# Side-chain chemistry of a nanobody against a T9SS sorting domain

The site on this bacterial T9SS type A sorting domain-containing protein posed a mixed chemical problem. Its strands carried aromatic, aliphatic and charged side chains, while its loops offered backbone groups for hydrogen bonding, so a binder had to accommodate greasy and polar surfaces together. All structures and outcomes described here were computed, and none was measured in an experiment.

Target sequence: MENYNELPRNYALYDNYPNTFNPTTIIHYEIPKISNVTLTIYNMNGQVVERLVNQKQEPGFYSVNWDAGNVSTGVYFYRIEADGFQQVKKMLLIK

Starting nanobody: DVQLQASGGGSVQAGGSLRLSCVASQNIDRFVIIGWYRQVPGSQRERVALIIADFITYAGSVEGRFTISRDNAKNSIYLQMNNLKPEDSAVYYCRATRRTEYWGQGTQVTVSS

Folding the sequences together gives this model.
């Protein structure tokens, strides 16, 4: 039996790592119960660049890789929505 | 479904001011993106000012002259436009986005020399 499988108690969206990146970064989040999850990348013009997650997910800790090789240097936003929870954070792509 | 009603456009001399308003039919505090775009005939719609969660961004051509704000109690989004130039003449559209995006009908701004 493995105690490291303890489930999250809260929704959370974490800062991406690396926070200034080229061209790959990892976005971490956690959900405490089964949720319909979306994780969406927006540019500074408010346009959807990519939807990294769009599915029903079980409770757990998640890591999602974003490869930004096809987009320009600049500021991007990543937004999670999981049922009633939402949060947005900023990241910087420098090529 | 969310309806956005834009108003406040009009004709003004260069150097003048206008304030645009956009009233939403629903509560706007849960929207990830709210703001203003503009379009001249024959061009694509361009960003003017957005509130993205807790970040505000402006197009470079309007920074320092335009100010975006919101009033969640009135479900309203505002754009204060100061020191207007003929280049600011356009139809201004408000936008609000949660899972899908909603657009207002537009309000014409005309700035004469």

Residues were numbered sequentially along each chain, without an antibody numbering scheme. All mutations were in the nanobody. Each mutant was compared with the baseline, the best design up to that point.

## 1. L50V, I52L and R95T

Combining L50V, I52L and R95T was predicted to destabilize the complex greatly. In CDR2, L50 had rested against target N45 and I52 against target F77, while R95 in CDR3 had hydrogen-bonded to the backbone of target G46. The mutant could not be placed reliably, and no single mutation could be blamed.

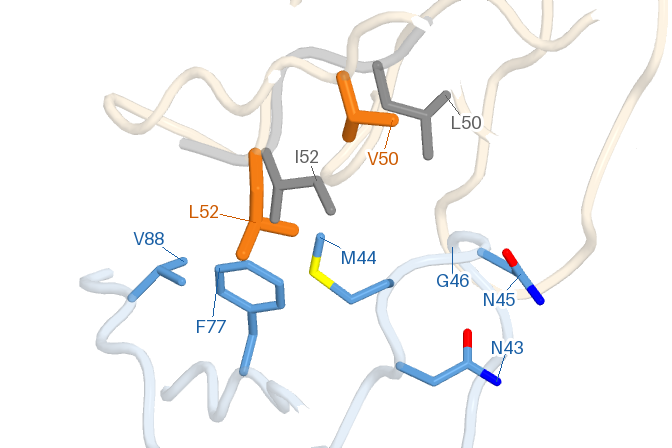
I52L and L50V near target M44, N45, G46 and F77, with old side chains gray, new ones orange and target residues blue. The close-ups each come from a single predicted structure, whose polar contacts are dashed; the text follows the consensus of the predictions, so the two can differ.

## 2. R98K

R98K left the ranking essentially unchanged and was not retained. Lysine at this CDR3 position kept the backbone hydrogen bond to target R79 but lost the salt bridge to target E81, suggesting that this ion pair contributed little.

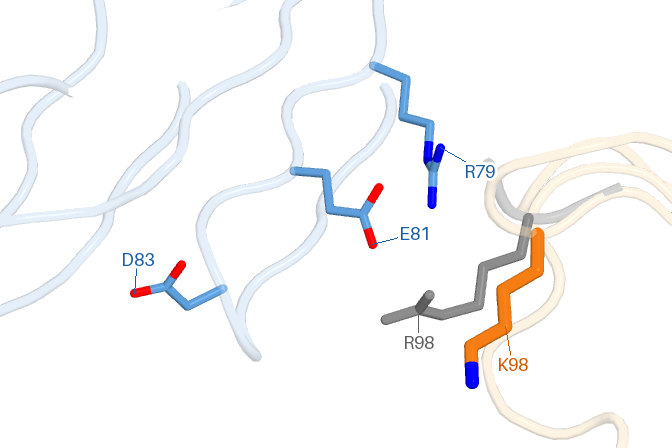
R98K with target R79, E81 and D83.

## 3. I33L, T57V and R95Y

The mutant bearing I33L, T57V and R95Y ranked worse. I33 in CDR1 had lain against target Y42 and G46, T57 in CDR2 had grazed target M44, and R95 had bonded to the target G46 backbone. No dependable binding geometry emerged, leaving the individual effects unresolved.

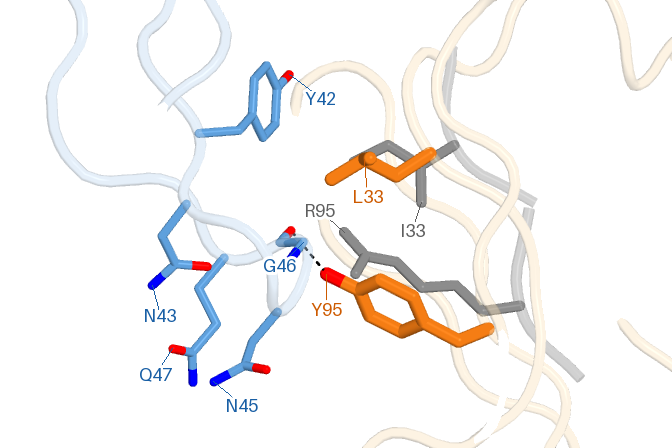
I33L and R95Y near target Y42, N45 and G46.

## 4. L50T

L50T was predicted to destabilize the complex. A shorter, polar, β-branched residue replaced the leucine beside target N45, and the nanobody's position became uncertain. Reduced hydrophobic bulk was one possible cause.

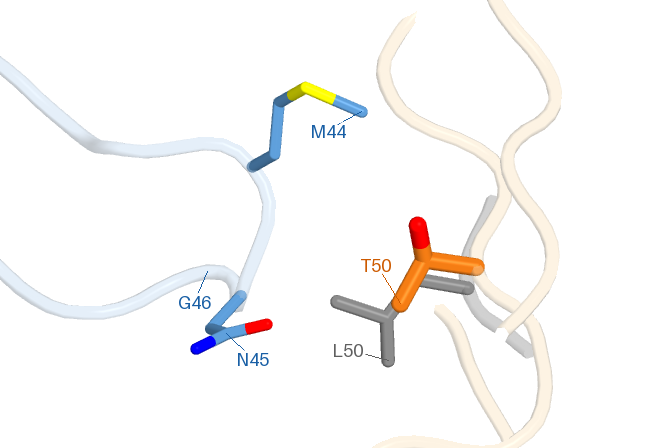
L50T beside target M44, N45 and G46.

## 5. L50F

L50F also ranked worse, again without a trustworthy binding geometry. Since a larger hydrophobic residue failed to substitute too, the position next to target N45 seemed to depend on leucine's particular size and shape.

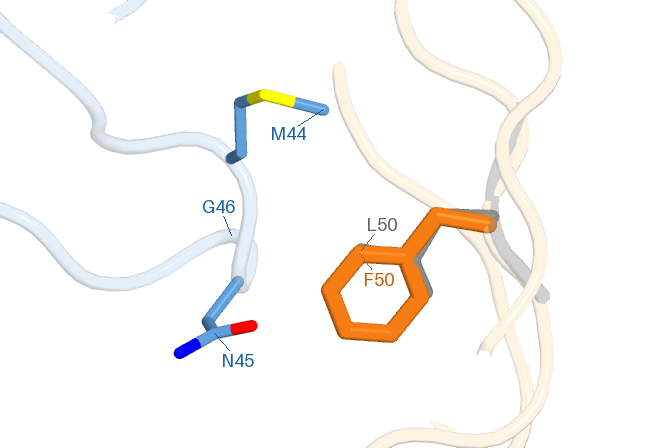
L50F beside target M44, N45 and G46.

## 6. F55G

With F55G, the design ranked worse and could not be docked convincingly. This CDR2 phenylalanine had leaned on target F77 and K90. Glycine removed that nonpolar surface and probably loosened the loop as well.

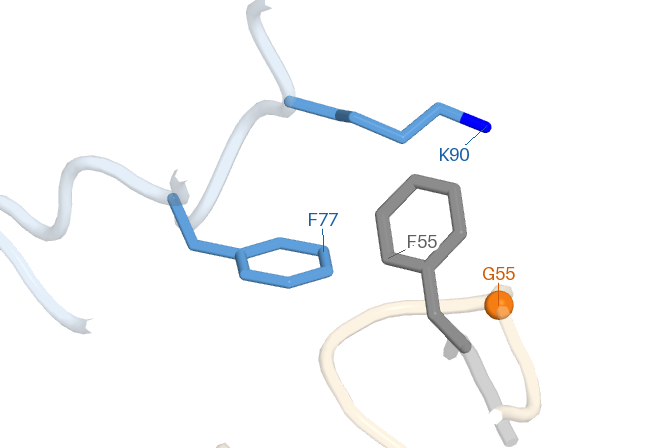
F55G with target F77 and K90.

## 7. R95N

R95N was predicted to destabilize the complex, and its placement was unreliable. Asparagine can donate hydrogen bonds, but it is neutral and much shorter than arginine, so it may have been unable to reach the backbone of target G46.

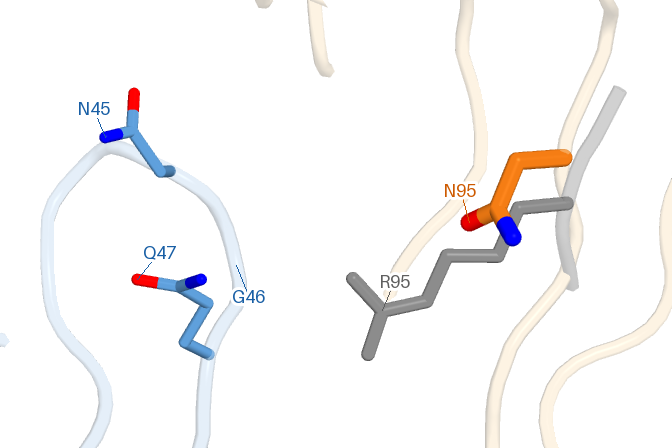
R95N near target N45, G46 and Q47.

## 8. V32S

V32S ranked about level with the baseline, which remained the starting design. In CDR1, valine's contact with target R79 gave way to serine hydrogen bonds with target R79 and Q86, plus contact with target V88. Meanwhile, nanobody I33 lost its packing against target G46, as did L50 against target N45. The gains and losses may have cancelled.

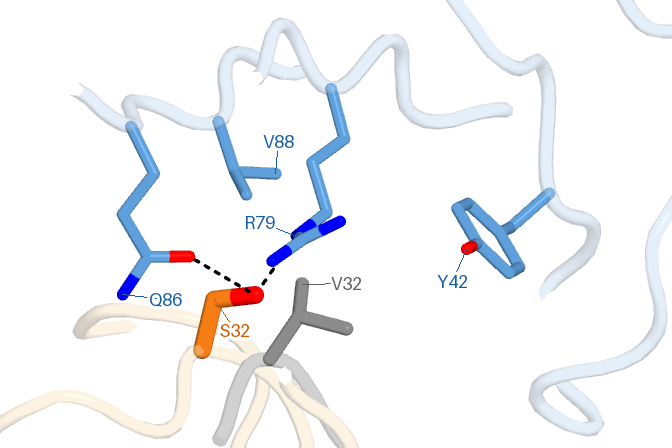
V32S among target Y42, R79, Q86 and V88.

## 9. T97E

T97E was predicted to stabilize the complex and became the baseline. The CDR3 threonine had only brushed target Y42, and glutamate made similarly faint contact with target Y42, G46 and V48. These contacts did not explain the gain, although attraction to nearby target R79 was plausible.

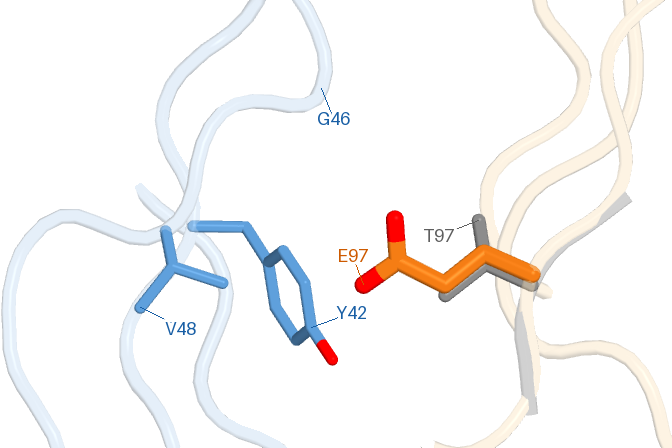
T97E near target Y42, G46 and V48.

## 10. T57L

T57L ranked better and was carried forward alongside T97E. Where threonine had scarcely reached target M44, leucine nestled against both M44 and F77, and nanobody F55 gained contact with target V88. Better hydrophobic burial apparently outweighed the lost packing of nanobody I33 against target G46 and L50 against target N45.

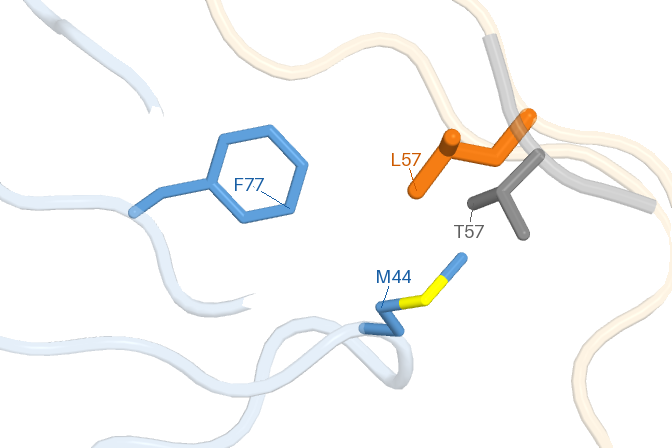
T57L with target M44 and F77.

## 11. F55Y

F55Y had no appreciable predicted effect on stability and was set aside. Tyrosine preserved the contacts with target F77 and K90 but gave up the one with V88. An aromatic ring appeared sufficient, with no evident benefit from the hydroxyl.

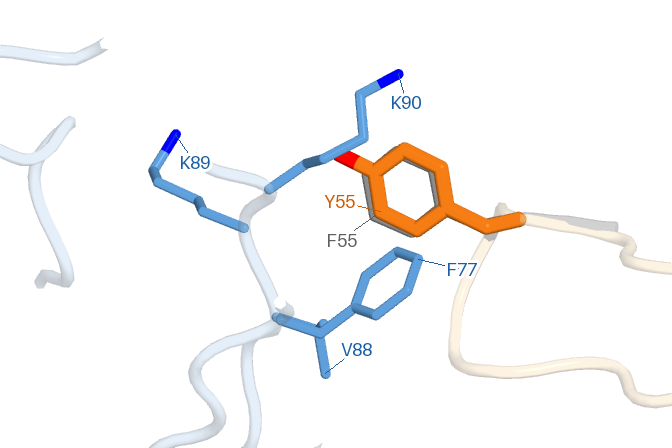
F55Y with target F77, V88, K89 and K90.

## 12. R98Q

The baseline stood after R98Q, which ranked about the same. Like lysine, glutamine retained the backbone hydrogen bond to target R79 and lost the ion pair with target E81. Nanobody E97 gained a salt bridge to target R79, possibly compensating. Position 98 thus seemed not to require a positive charge.

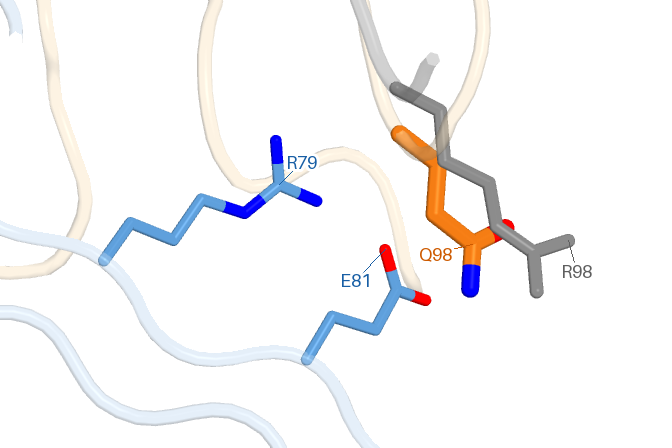
R98Q with target R79 and E81.

## 13. L50Y, A53L and R99T

Together, L50Y, A53L and R99T ranked far worse. Y50 only skimmed target M44, whereas leucine had also skimmed N45 and G46. In CDR2, L53 extended alanine's contact with target V88 to Y42 and F77, while T99 in CDR3 lost the salt bridge to target E81.

The nanobody shifted, bringing its V32 against target Y42 and G46 and its I52 against target M44. V32 left target R79, I33 left target Y42, and framework Y37 lost its hydrogen bond to the target N45 backbone. The new packing apparently could not offset these losses, though the responsible mutation was not isolated.

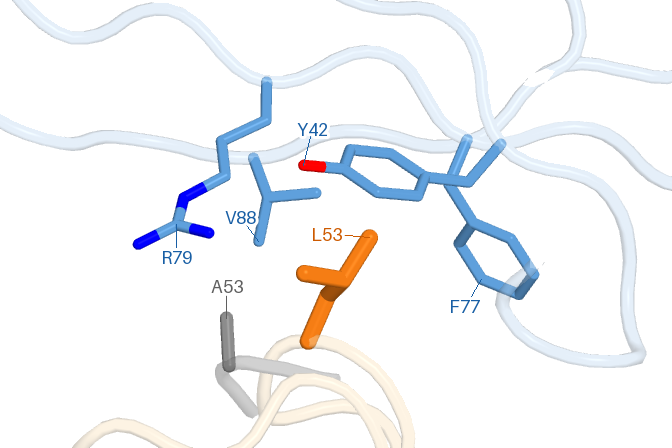
A53L among target Y42, F77, R79 and V88.

## 14. R95G

A large destabilization of the complex was predicted for R95G, with no credible placement on the target. Glycine had no side chain to offer the backbone of target G46. Together with R95N, this pointed to a need for arginine's long, charged hydrogen-bond donor.

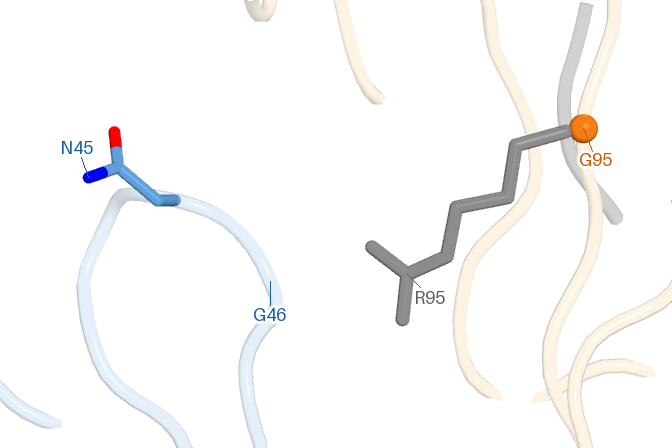
R95G near target N45 and G46.

## 15. F55L

F55L ranked far worse. Leucine kept contact with target F77 but lost V88 and K90. Nanobody L57 also parted from target M44, although I52 picked up target V88. Hydrophobicity alone seemed insufficient, probably because spanning this patch took a broad, flat ring.

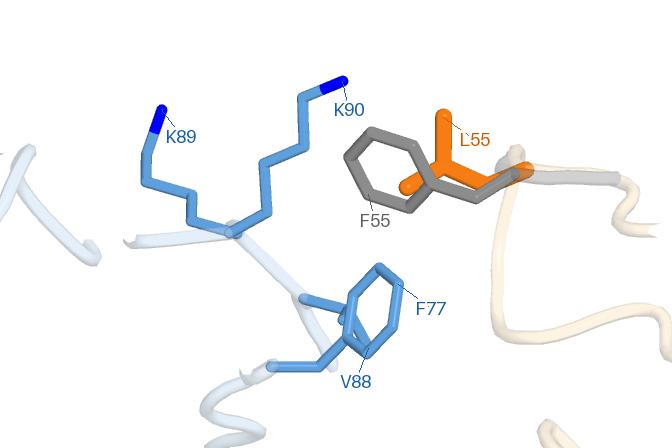
F55L with target F77, V88, K89 and K90.

## 16. V32L

V32L made little difference to the ranking and was not adopted. Valine had contacted target R79 and Q86, whereas leucine kept only Q86. Elsewhere, nanobody I33 met target R79, I52 met target V88, and E97 formed a salt bridge with target R79. As with serine, neighbouring residues appeared to absorb the change.

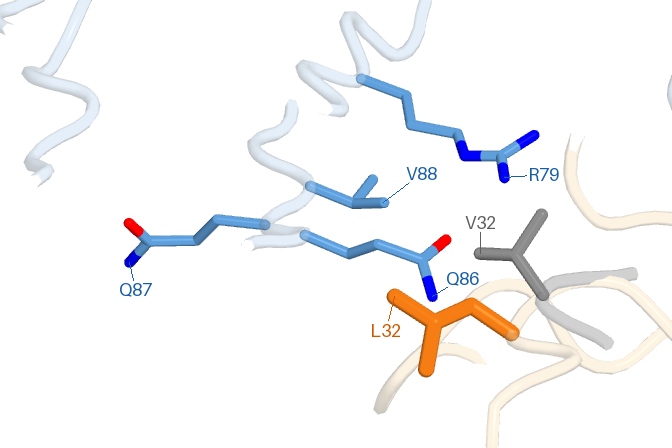
V32L among target R79, Q86, Q87 and V88.

## 17. A53V, F55Y and L57Y

The combination of A53V, F55Y and L57Y was predicted to destabilize the complex severely, and its geometry was uncertain. All three enlarged CDR2 residues facing the target's M44, F77 and V88 patch. Because F55Y alone had been tolerated, crowding from the other mutations, or from the combination, was a reasonable suspicion.

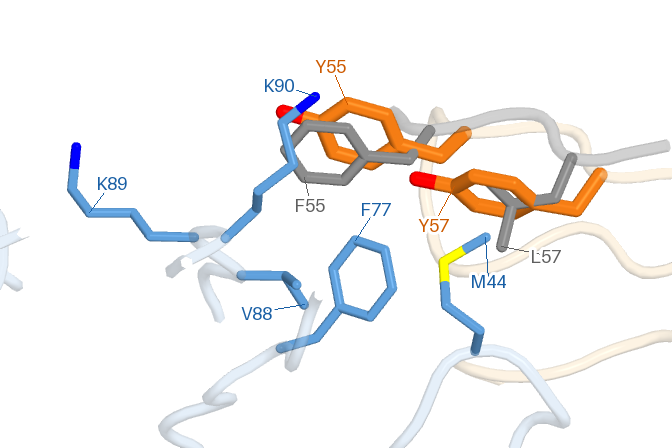
F55Y and L57Y near target M44, F77, V88 and K90.

## 18. V32I, A53G and F55Y

V32I, A53G and F55Y jointly ranked better, and all three entered the baseline. I32 added target Q87 and V88 to valine's contacts with R79 and Q86, while G53 largely withdrew from target V88. Y55 lay across target F77, V88, K89 and K90 and hydrogen-bonded to the K90 backbone. Nanobody I52 gained contact with target V88, and E97 formed a salt bridge with target R79.

Removing the alanine methyl may have let its neighbours settle closer, since F55Y alone had not made that hydrogen bond. The credit nevertheless belonged to the set.

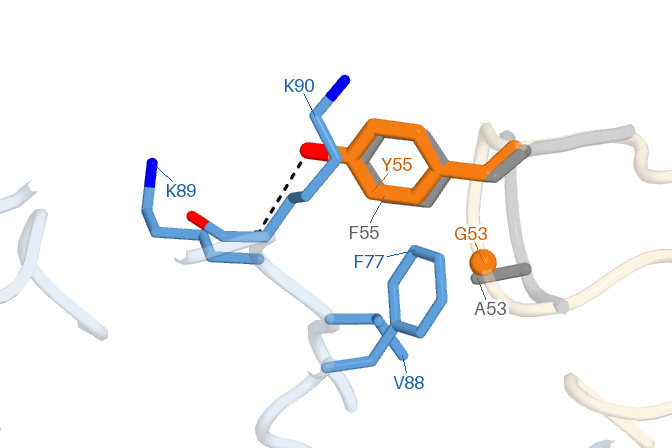
F55Y and A53G with target F77, V88, K89 and K90.

## 19. E101D

E101D ranked on a par with the baseline and was not kept. Neither acid at this CDR3 position made lasting contact with the target. Nanobody E97 gained packing against target Y42, while I32 lost target R79 and V88, and R98 lost its backbone hydrogen bond to target R79. These indirect changes had little net predicted effect.

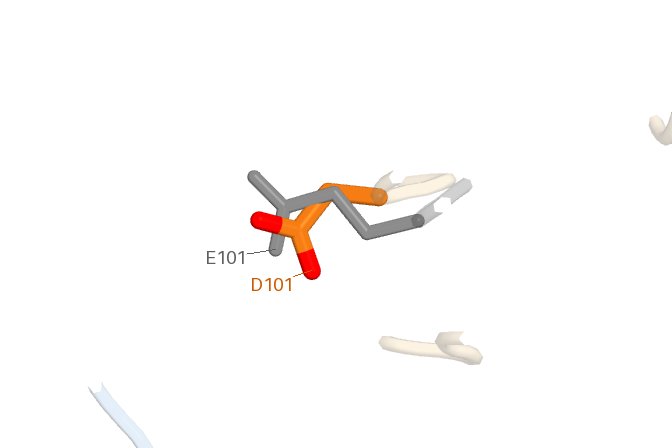
E101D, with no target residue close enough to be drawn.

## The final design and the preferences of the site

The best design was mutant 18, carrying V32I, A53G, F55Y, T57L and T97E. It ranked far better than the start, and its interface was predicted with confidence.

Final nanobody: DVQLQASGGGSVQAGGSLRLSCVASQNIDRFIIIGWYRQVPGSQRERVALIIGDYILYAGSVEGRFTISRDNAKNSIYLQMNNLKPEDSAVYYCRAERRTEYWGQGTQVTVSS

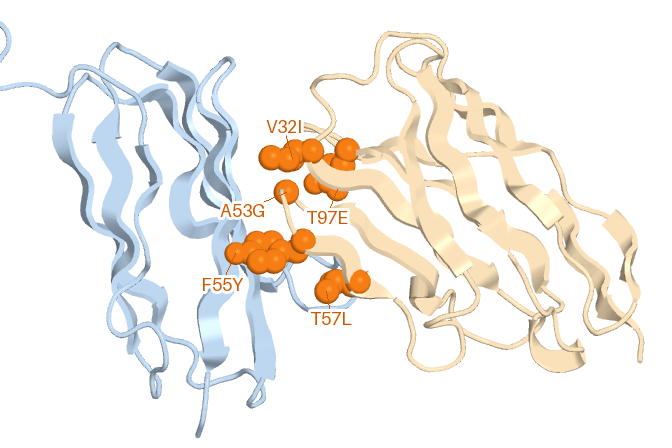
The final complex, with the target pale blue, the nanobody pale orange and side chains that differ from the start as orange spheres.

The predictions favored hydrophobic coverage of target Y42, M44, F77 and V88 by nanobody I32, I33, I52, L57 and an aromatic residue at 55. Tyrosine at 55 accompanied a gain only alongside I32 and G53.

Around this patch, the favored design hydrogen-bonded to the target backbone, with framework R47 reaching M44, framework Y37 reaching N45 and CDR3 R95 reaching G46. Glutamate was preferred to threonine at nanobody position 97, where it ultimately paired with target R79 and hydrogen-bonded to target Y42. Nanobody R98 and R99 formed salt bridges with target E81, although positions 98, 32 and 101 each tolerated substitution.

The predictions argued against replacing nanobody R95 or L50, even though the final contacts did not explain the need for that leucine, and against removing the ring at 55. Larger residues at 53 also warranted caution, though they were tested only in combinations.